# Shaping a nanobody against the C-terminal domain of an AMP-binding enzyme

We start with a nanobody that sits against a short helix and the neighboring loops of its target, a bacterial AMP-binding enzyme C-terminal domain-containing protein. Every structure and outcome you will see is computed, and none has been tested at the bench.

Here is the target: MGDVAYRDPEGFYYICDRSVDMVISGGVNIYPAEIEAVLHEHPAVADAAVVGVPDDEWGESVKAVIQLRTGAMATSEELIQFCADRLAGYKKPRSIDFVEELPRDAAGKLLKRAIREPYWAGAGRLI

And here is the starting nanobody: EVQLVESGGGLVQAGGSLRLSCVASGIDLSNNALAWYRQPPGNERDWVATIHGSYIIYADSVKGRFTVSRDNAKNTLYLQMNSLEPEDTATYYCWDYNNEIWGQGTLVTVSS

Predicted structure:
């Protein structure tokens, strides 16, 4: 199986997809599944995907791509603070984009390559 | 058997237009995340545009000139290419993120 487990400094274990899912921000490894789990606890969030995006300051930064529940409202600042209250500060998203729908396969797995591609286009052909 | 087949490529003068088609068989494209890529001669394959539901995004190099759309009744993805430049010369491929399949490609040559 391709899943990876890791342990954060507080001793908690997390399961993540081992493809290109890990974000490296300022030289620190960040696992999207942990952040996605927190975001799913927010009452306004229908779905969430966490990806690394190019960042001039950090090399790569955490971005959350959020589908809000129909009729729900939440700001980027609210969702970032929600994560900051529940995660170590370096793990919180640095930016949020909102979408109508996140792409998933028939098994329900996020199509992370489709989500990441637009952010990395023009950053380099191989990234 | 699942296939994606591109068509509509050809030779066109700079400033001209072409419409590419990608017809699927063996799968229903209507709920899939789909993309156009292109491979310029001697270079690697570059992302052009993605469509998923009503969410449509473009590479900076083609914004305002290219339009992606689909016709679910025909199970077909389209790329309308306007104001073509010689730098747009490439083999164009469609990609289905859900099934992880490529089409065979269609060559677009833009002459100055």
């Amino acid at each position: 199986m391709g899943d990876v487990a890791y342990r954060d400094p507080e001793g908690f274990y997390y399961i993540c997809d081992r493809s290109v899912d890990m974000v490296i921000s300022g030289g620190v490894n960040i696992y999207p599944a942990e952040i996605e789990a927190v975001l799913h606890e927010h009452p306004a969030v229908a779905d969430a995907a966490v990806v690394g995006v190019p960042d001039d300051e950090w090399g790569e930064s955490v971005k959350a791509v959020i589908q809000l529940r129909t009729g729900a409202m939440a700001t980027s600042e609210e969702l970032i603070q929600f994560c900051a209250d529940r995660l170590a500060g370096y793990k919180k998203p640095r930016s949020i984009d909102f979408v109508e729908e996140l792409p998933r396969d028939a098994a329900g797995k996020l199509l992370k390559r489709a989500i990441r591609e637009p952010y990395w286009a023009g950053a380099g052909r191989l990234i | 058997e699942v296939q994606l087949v591109e068509s509509g490529g050809g030779l066109v003068q700079a400033g001209g237009s072409l419409r590419l088609s990608c017809v699927a068989s063996g799968i229903d494209l209507s709920n899939n995340a789909l993309a156009w890529y292109r491979q310029p001669p001697g270079n690697e394959r570059d992302w052009v545009a993605t469509i998923h539901g009503s969410y449509i995004i473009y590479a900076d190099s083609v914004k305002g000139r290219f339009t992606v759309s689909r016709d679910n009744a025909k199970n077909t993805l389209y790329l309308q290419m306007n104001s073509l430049e010689p730098e747009d010369t490439a083999t164009y491929y469609c990609w289905d993120y859900n099934n992880e399949i490529w089409g065979q490609g269609t060559l677009v040559t833009v002459s100055s």

We number straight along each chain, without an antibody numbering scheme. The nanobody's framework lies on the target helix, with Tyr37 against the target's Glu117 and Trp47 against its Glu117, Pro118 and Ala121. From CDR2, His52, Tyr55 and Ile57 meet the target's Pro103, Val99 and Pro118, respectively. From CDR3, Tyr97 rests on the target's Arg113 and Ala114.

All mutations are in the nanobody. Each variant is built on the best design so far, which we call the incumbent, and judged against it.

## The aromatic contacts and their neighbors

We begin with tyrosine 55 to leucine, replacing the ring that lies on the target's Val99. Compared with the incumbent, this variant shows a loss of predicted affinity. No reliable pose emerges. Leucine is hydrophobic too, so the likely problem is shape: a branched side chain may not cover the valine as a flat ring does.

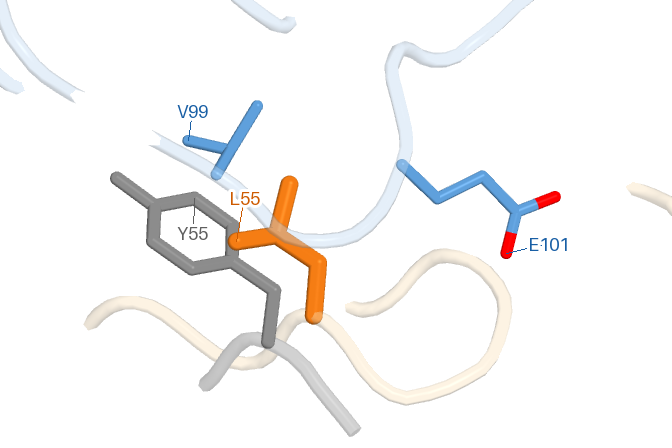
Tyrosine 55 to leucine beside the target's Val99 and Glu101, with the old side chain gray, the new one orange and target residues blue. In every panel, a dashed line is a polar contact in that particular model; only those that persist from model to model count as bonds in the text.

Now take asparagine 98 to tyrosine, at a CDR3 position that only grazes the target's Asp105 and Leu111. Predicted affinity stands far below the incumbent's, and the nanobody cannot be placed with confidence. A light contact need not mean spare room, and the ring may crowd this target loop.

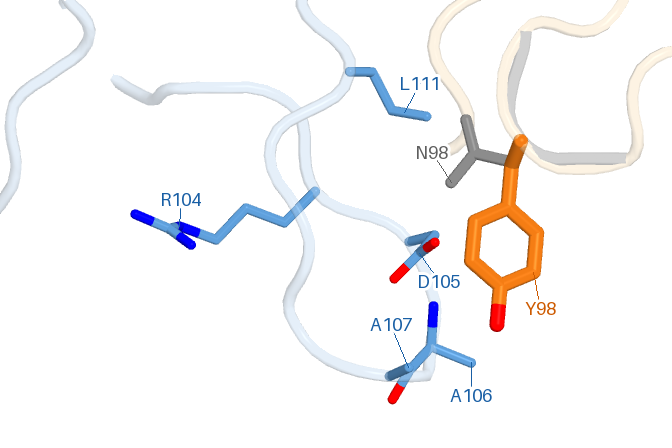
Asparagine 98 to tyrosine, overlaid on the earlier pose, near the target's Asp105 and Leu111.

Next door, tyrosine 97 to proline replaces the side chain lying on the target's Arg113 and Ala114. The mutation is predicted to be highly unfavorable for binding, and leaves no dependable pose. Proline removes the aromatic surface and constrains the backbone, and either could upset CDR3.

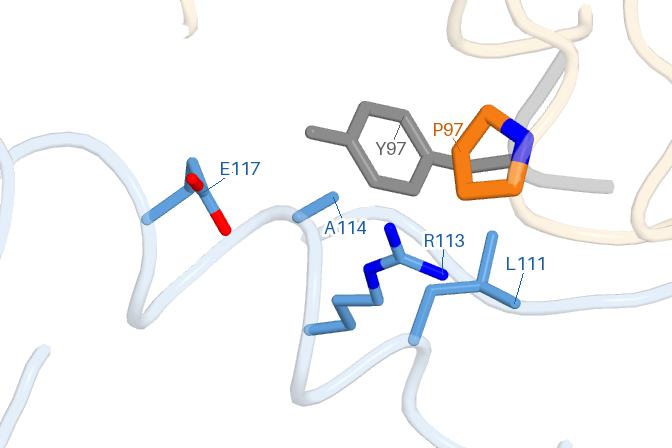
Tyrosine 97 to proline, overlaid on the earlier pose, by the target's Arg113 and Ala114.

The next variant combines serine 54 to glycine, tyrosine 55 to leucine and tyrosine 97 to phenylalanine. The serine brushes the target's Glu100, and the tyrosines cover its Val99 and its Arg113 and Ala114. In the prediction, the set appears to compromise binding severely, with no settled pose. Leu55 has already fared poorly alone, but we cannot apportion the rest of the damage.

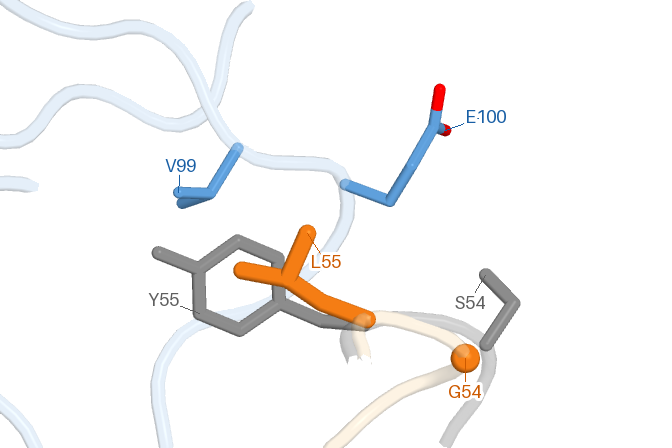
Serine 54 to glycine and tyrosine 55 to leucine, overlaid on the earlier pose, near the target's Val99 and Glu100.

Serine 54 to glutamine puts a longer polar side chain at that slight contact with the target's Glu100. The computed outcome is a loss of binding. The new residue does make a hydrogen bond involving the backbone with the target's Glu101, so the contacts do not explain the loss. An extra hydrogen bond is no guarantee of a better design.

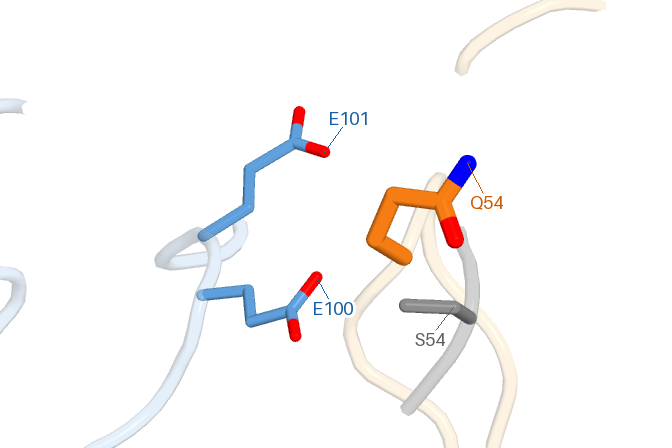
Serine 54 to glutamine beside the target's Glu100 and Glu101.

## Around the edges of the three CDRs

In CDR1, alanine 33 to aspartate changes a residue that just reaches the target's Pro103 and Ala114. Against the incumbent, this variant shows a large drop in predicted affinity, and its placement is uncertain. Both neighbors are nonpolar, so a carboxylate here would probably give up water without finding a partner.

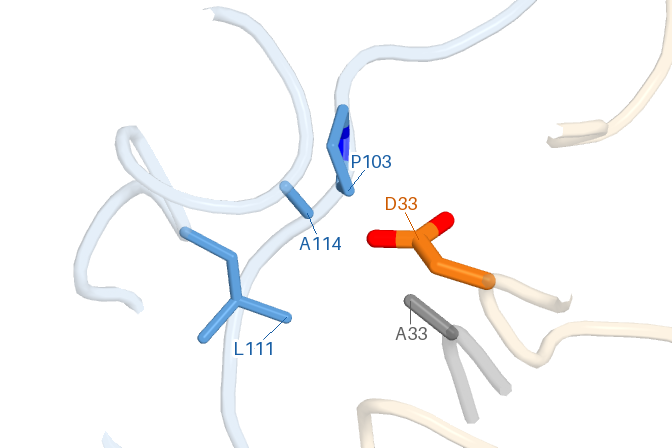
Alanine 33 to aspartate near the target's Pro103, Leu111 and Ala114.

Consider alanine 33 to valine, isoleucine 57 to leucine and asparagine 98 to histidine together. The isoleucine sits on the target's Pro118, while the other two lightly touch the target around its Pro103 and Asp105. Modelled affinity falls well below the incumbent's, without a trustworthy pose. Added bulk at 33 or 98 could be responsible, but no mutation is isolated.

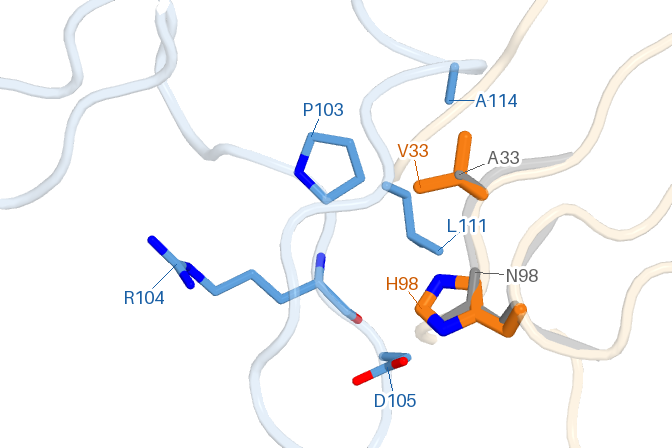
Alanine 33 to valine and asparagine 98 to histidine, overlaid on the earlier pose, near the target's Pro103, Asp105 and Ala114.

Serine 54 to glutamate returns us to the fringe of the target's Glu100. This is predicted to be strongly unfavorable for binding, and no clear pose results. Glutamate does worse than the similarly sized glutamine, which suggests repulsion from the target's Glu100 and Glu101 on top of any cost of length.

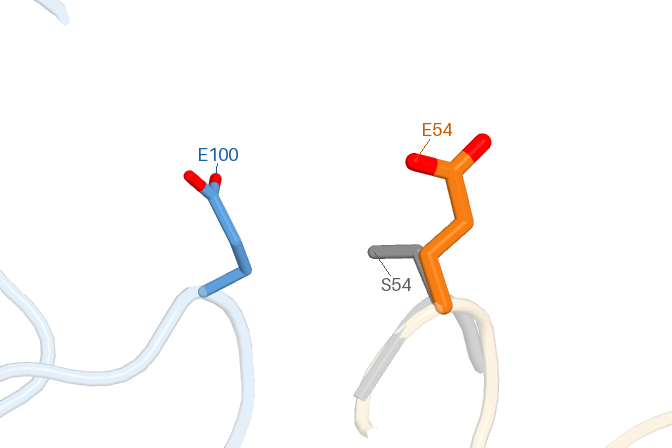
Serine 54 to glutamate, overlaid on the earlier pose, next to the target's Glu100.

Tryptophan 95 to isoleucine shrinks a CDR3 residue that hardly meets the target, save for a glancing contact with its Arg113. In the model, this appears to damage binding badly, and the pose is unresolved. So small a contact does not account for that. Perhaps the tryptophan supports the nanobody's own binding surface.

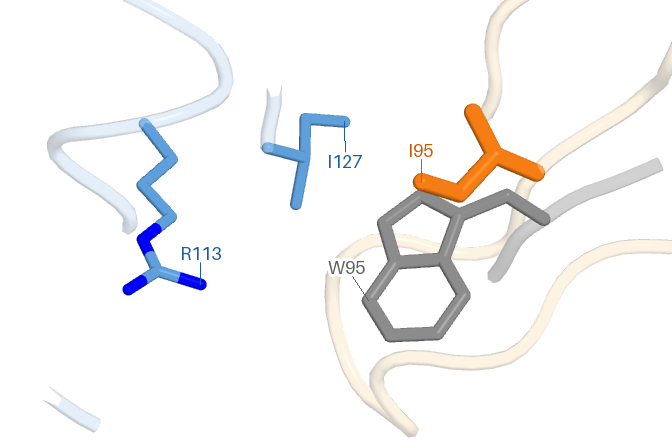
Tryptophan 95 to isoleucine near the target's Arg113 and Ile127.

Then come alanine 33 to lysine, isoleucine 57 to valine and tryptophan 95 to phenylalanine, at positions facing the target's Pro103 and Ala114, its Pro118 and its Arg113, respectively. The predicted outcome is a large loss of binding, again without a credible pose. This fits the single mutations at 33 and 95, though we cannot say which change matters here.

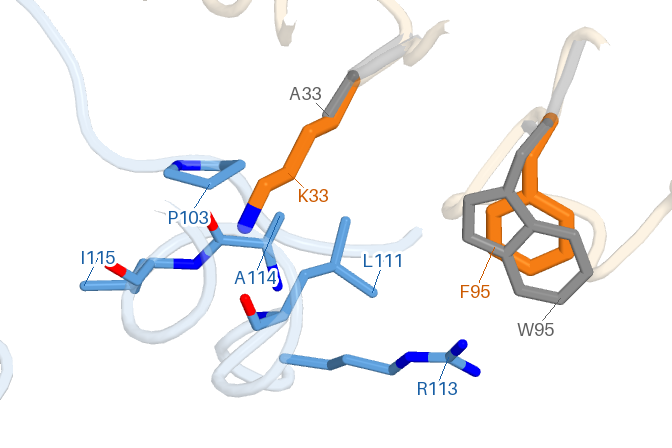
Alanine 33 to lysine and tryptophan 95 to phenylalanine, overlaid on the earlier pose, near the target's Pro103, Arg113 and Ala114.

## Between the target's loop and its helix

Now we have histidine 52 to tryptophan, tyrosine 97 to phenylalanine and asparagine 98 to lysine. The histidine rests on the target's Pro103, the tyrosine on its Arg113 and Ala114, and the asparagine skims its Asp105 and Leu111. Relative to the incumbent, this variant shows a gain in predicted affinity, so all three mutations carry forward.

The pose shifts. Trp52 donates a hydrogen bond to the backbone of the target's Glu101, and lies against that residue and the target's Pro103, Ala114, Ile115 and Leu126. Phe97 keeps the tyrosine's contacts, and Lys98 leans on the target's Asp105. An indole bridging loop and helix is an attractive explanation, but the three mutations arrive together and none can take the credit alone.

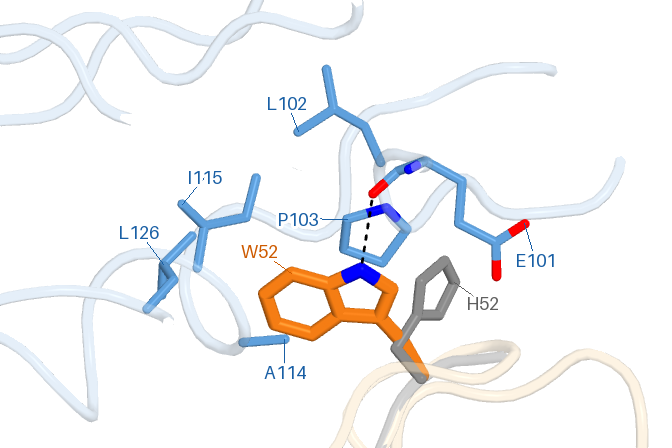
Histidine 52 to tryptophan, with the old binder overlaid on the new pose, among the target's Glu101, Pro103, Ala114 and Ile115.

On this new incumbent, tyrosine 55 to phenylalanine removes the hydroxyl from the ring over the target's Val99. Predicted affinity stands about level with the incumbent's, and we keep the tyrosine. Phe55 makes the same contact. Taken with the leucine result, this suggests that the ring matters and the hydroxyl is dispensable.

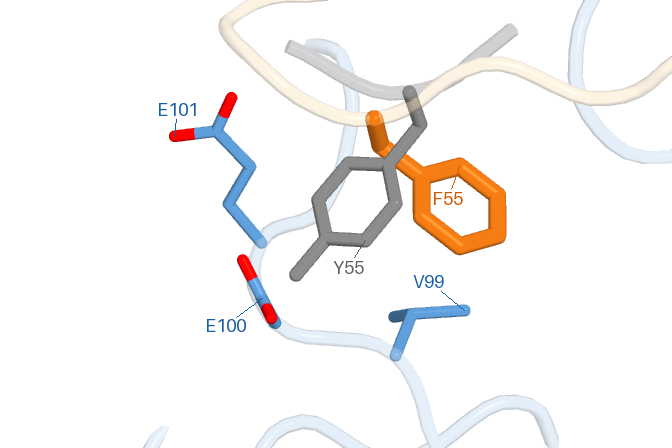
Tyrosine 55 to phenylalanine beside the target's Val99, Glu100 and Glu101.

Isoleucine 57 to alanine trims a side chain that now touches the target's Pro118 and Leu126. The mutation is predicted to be favorable for binding, and it joins the incumbent. The pose moves again, with Ala57 keeping the proline contact and giving up the leucine. Less bulk may let the surrounding surface seat better. Leucine and valine here came only in combinations, so they neither confirm nor refute that idea.

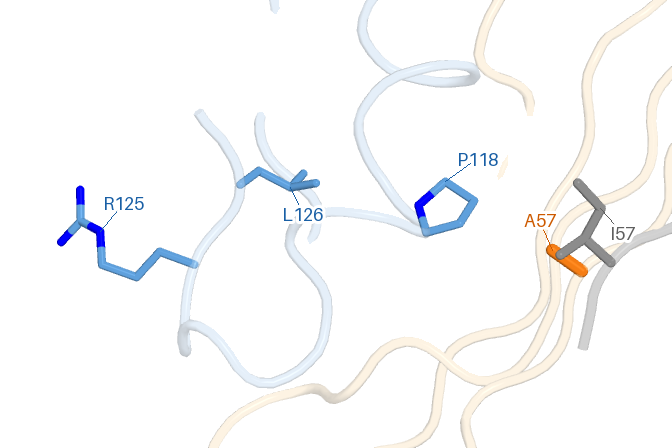
Isoleucine 57 to alanine near the target's Pro118, Arg125 and Leu126.

## CDR3 and the CDR2 turn

Lysine 98 to asparagine restores the original residue, removing the lysine that lies against the target's Asp105. In the prediction, this appears to boost binding, and the variant becomes the incumbent. The pose adjusts, and Asn98 only brushes the target's Arg104, Asp105 and Leu111.

You might expect lysine to suit an aspartate, but the target's Arg104 is close too. A compact, neutral residue may fit better, as the tyrosine result also suggests. The earlier triple mutation probably gained in spite of its lysine.

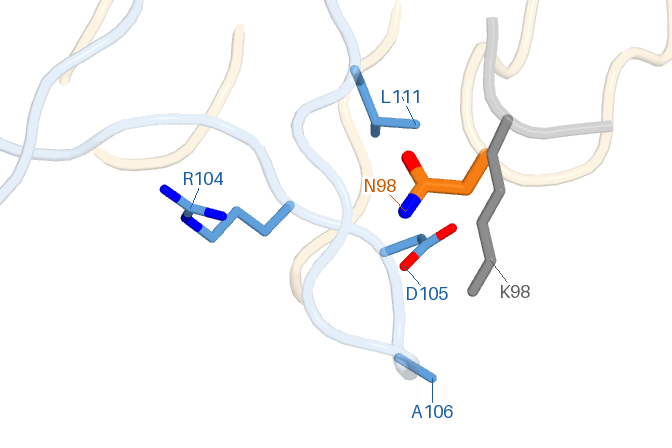
Lysine 98 to asparagine beside the target's Arg104, Asp105 and Leu111.

Phenylalanine 97 to serine takes away the ring on the target's Arg113 and Ala114. The computed outcome is a steep loss of binding, with no convincing pose, so phenylalanine stays. Serine does not constrain the backbone as proline does, yet both fare badly, which points to the missing aromatic surface.

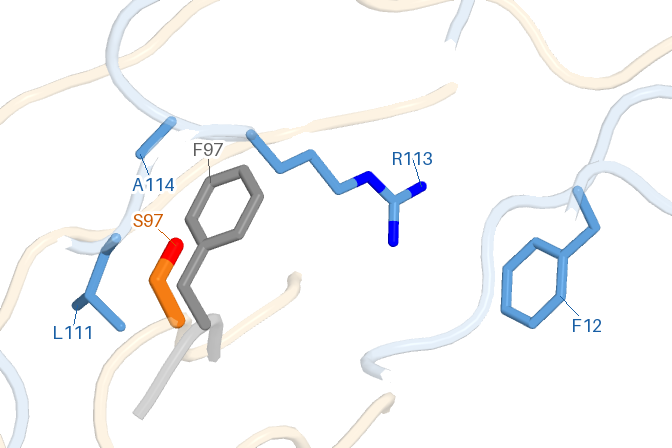
Phenylalanine 97 to serine near the target's Phe12, Arg113 and Ala114.

Glycine 53 to lysine adds a side chain where the nanobody's backbone hydrogen-bonds to the target's Glu101. Compared with the incumbent, this variant shows a large loss of predicted affinity. Lys53 lies against that glutamate, but the hydrogen bond is gone and the pose shifts. The nanobody's Trp52 picks up the target's Leu102 while losing its Ala114 and Ile115. Glycine probably permits a close approach that keeps the tryptophan on the helix.

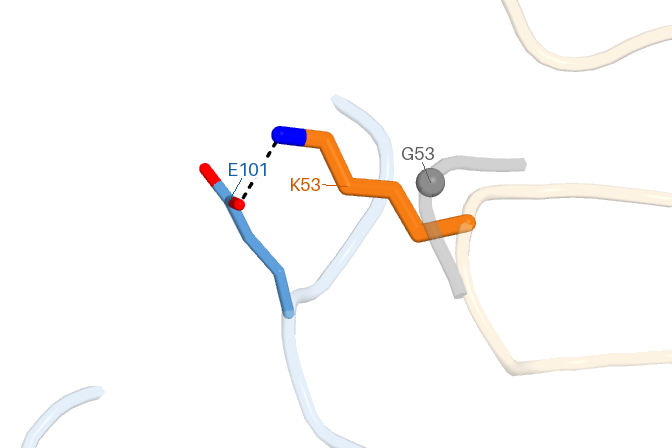
Glycine 53 to lysine beside the target's Glu101.

## The whole interface

The best design overall carries histidine 52 to tryptophan, isoleucine 57 to alanine and tyrosine 97 to phenylalanine. Its predicted binding is far better than that of the starting nanobody, and its interface is modelled with confidence.

Its sequence is: EVQLVESGGGLVQAGGSLRLSCVASGIDLSNNALAWYRQPPGNERDWVATIWGSYIAYADSVKGRFTVSRDNAKNTLYLQMNSLEPEDTATYYCWDFNNEIWGQGTLVTVSS

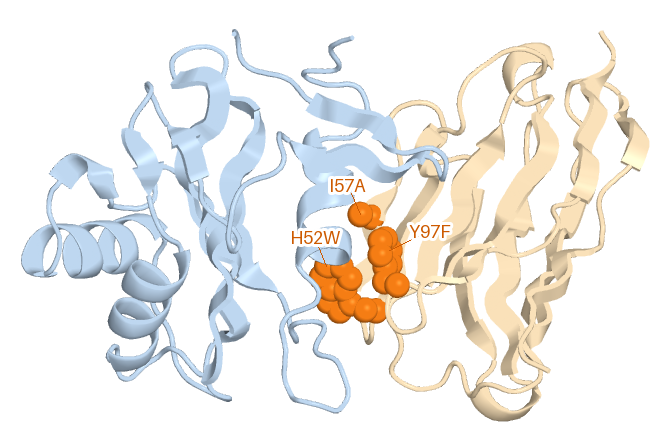
The final complex, with the target pale blue, the nanobody pale orange and side chains that differ from the start as orange spheres.

So what does this target want? The predictions favor a largely aromatic face with small residues between the rings. The nanobody's Trp52 spans the target's Glu101, Pro103, Ala114 and Ile115, although its contribution is never separated from that of Phe97. Position 97 wants a ring on the target's Arg113 and Ala114, and position 55 takes tyrosine or phenylalanine on its Val99.

The framework, never varied here, completes the modelled interface. Its Tyr37 hydrogen-bonds to the target's Glu117, its Trp47 covers the helix around the target's Pro118, and its Trp102 meets the target's Phe12.

Elsewhere in the nanobody, the predictions favor keeping Gly53 for its backbone hydrogen bond, alanine at 33 and 57, serine at 54, asparagine at 98 and tryptophan at 95. They argue against negative charge at 33 or 54, bulk at 98, and adding a lysine merely because an acidic target residue is nearby.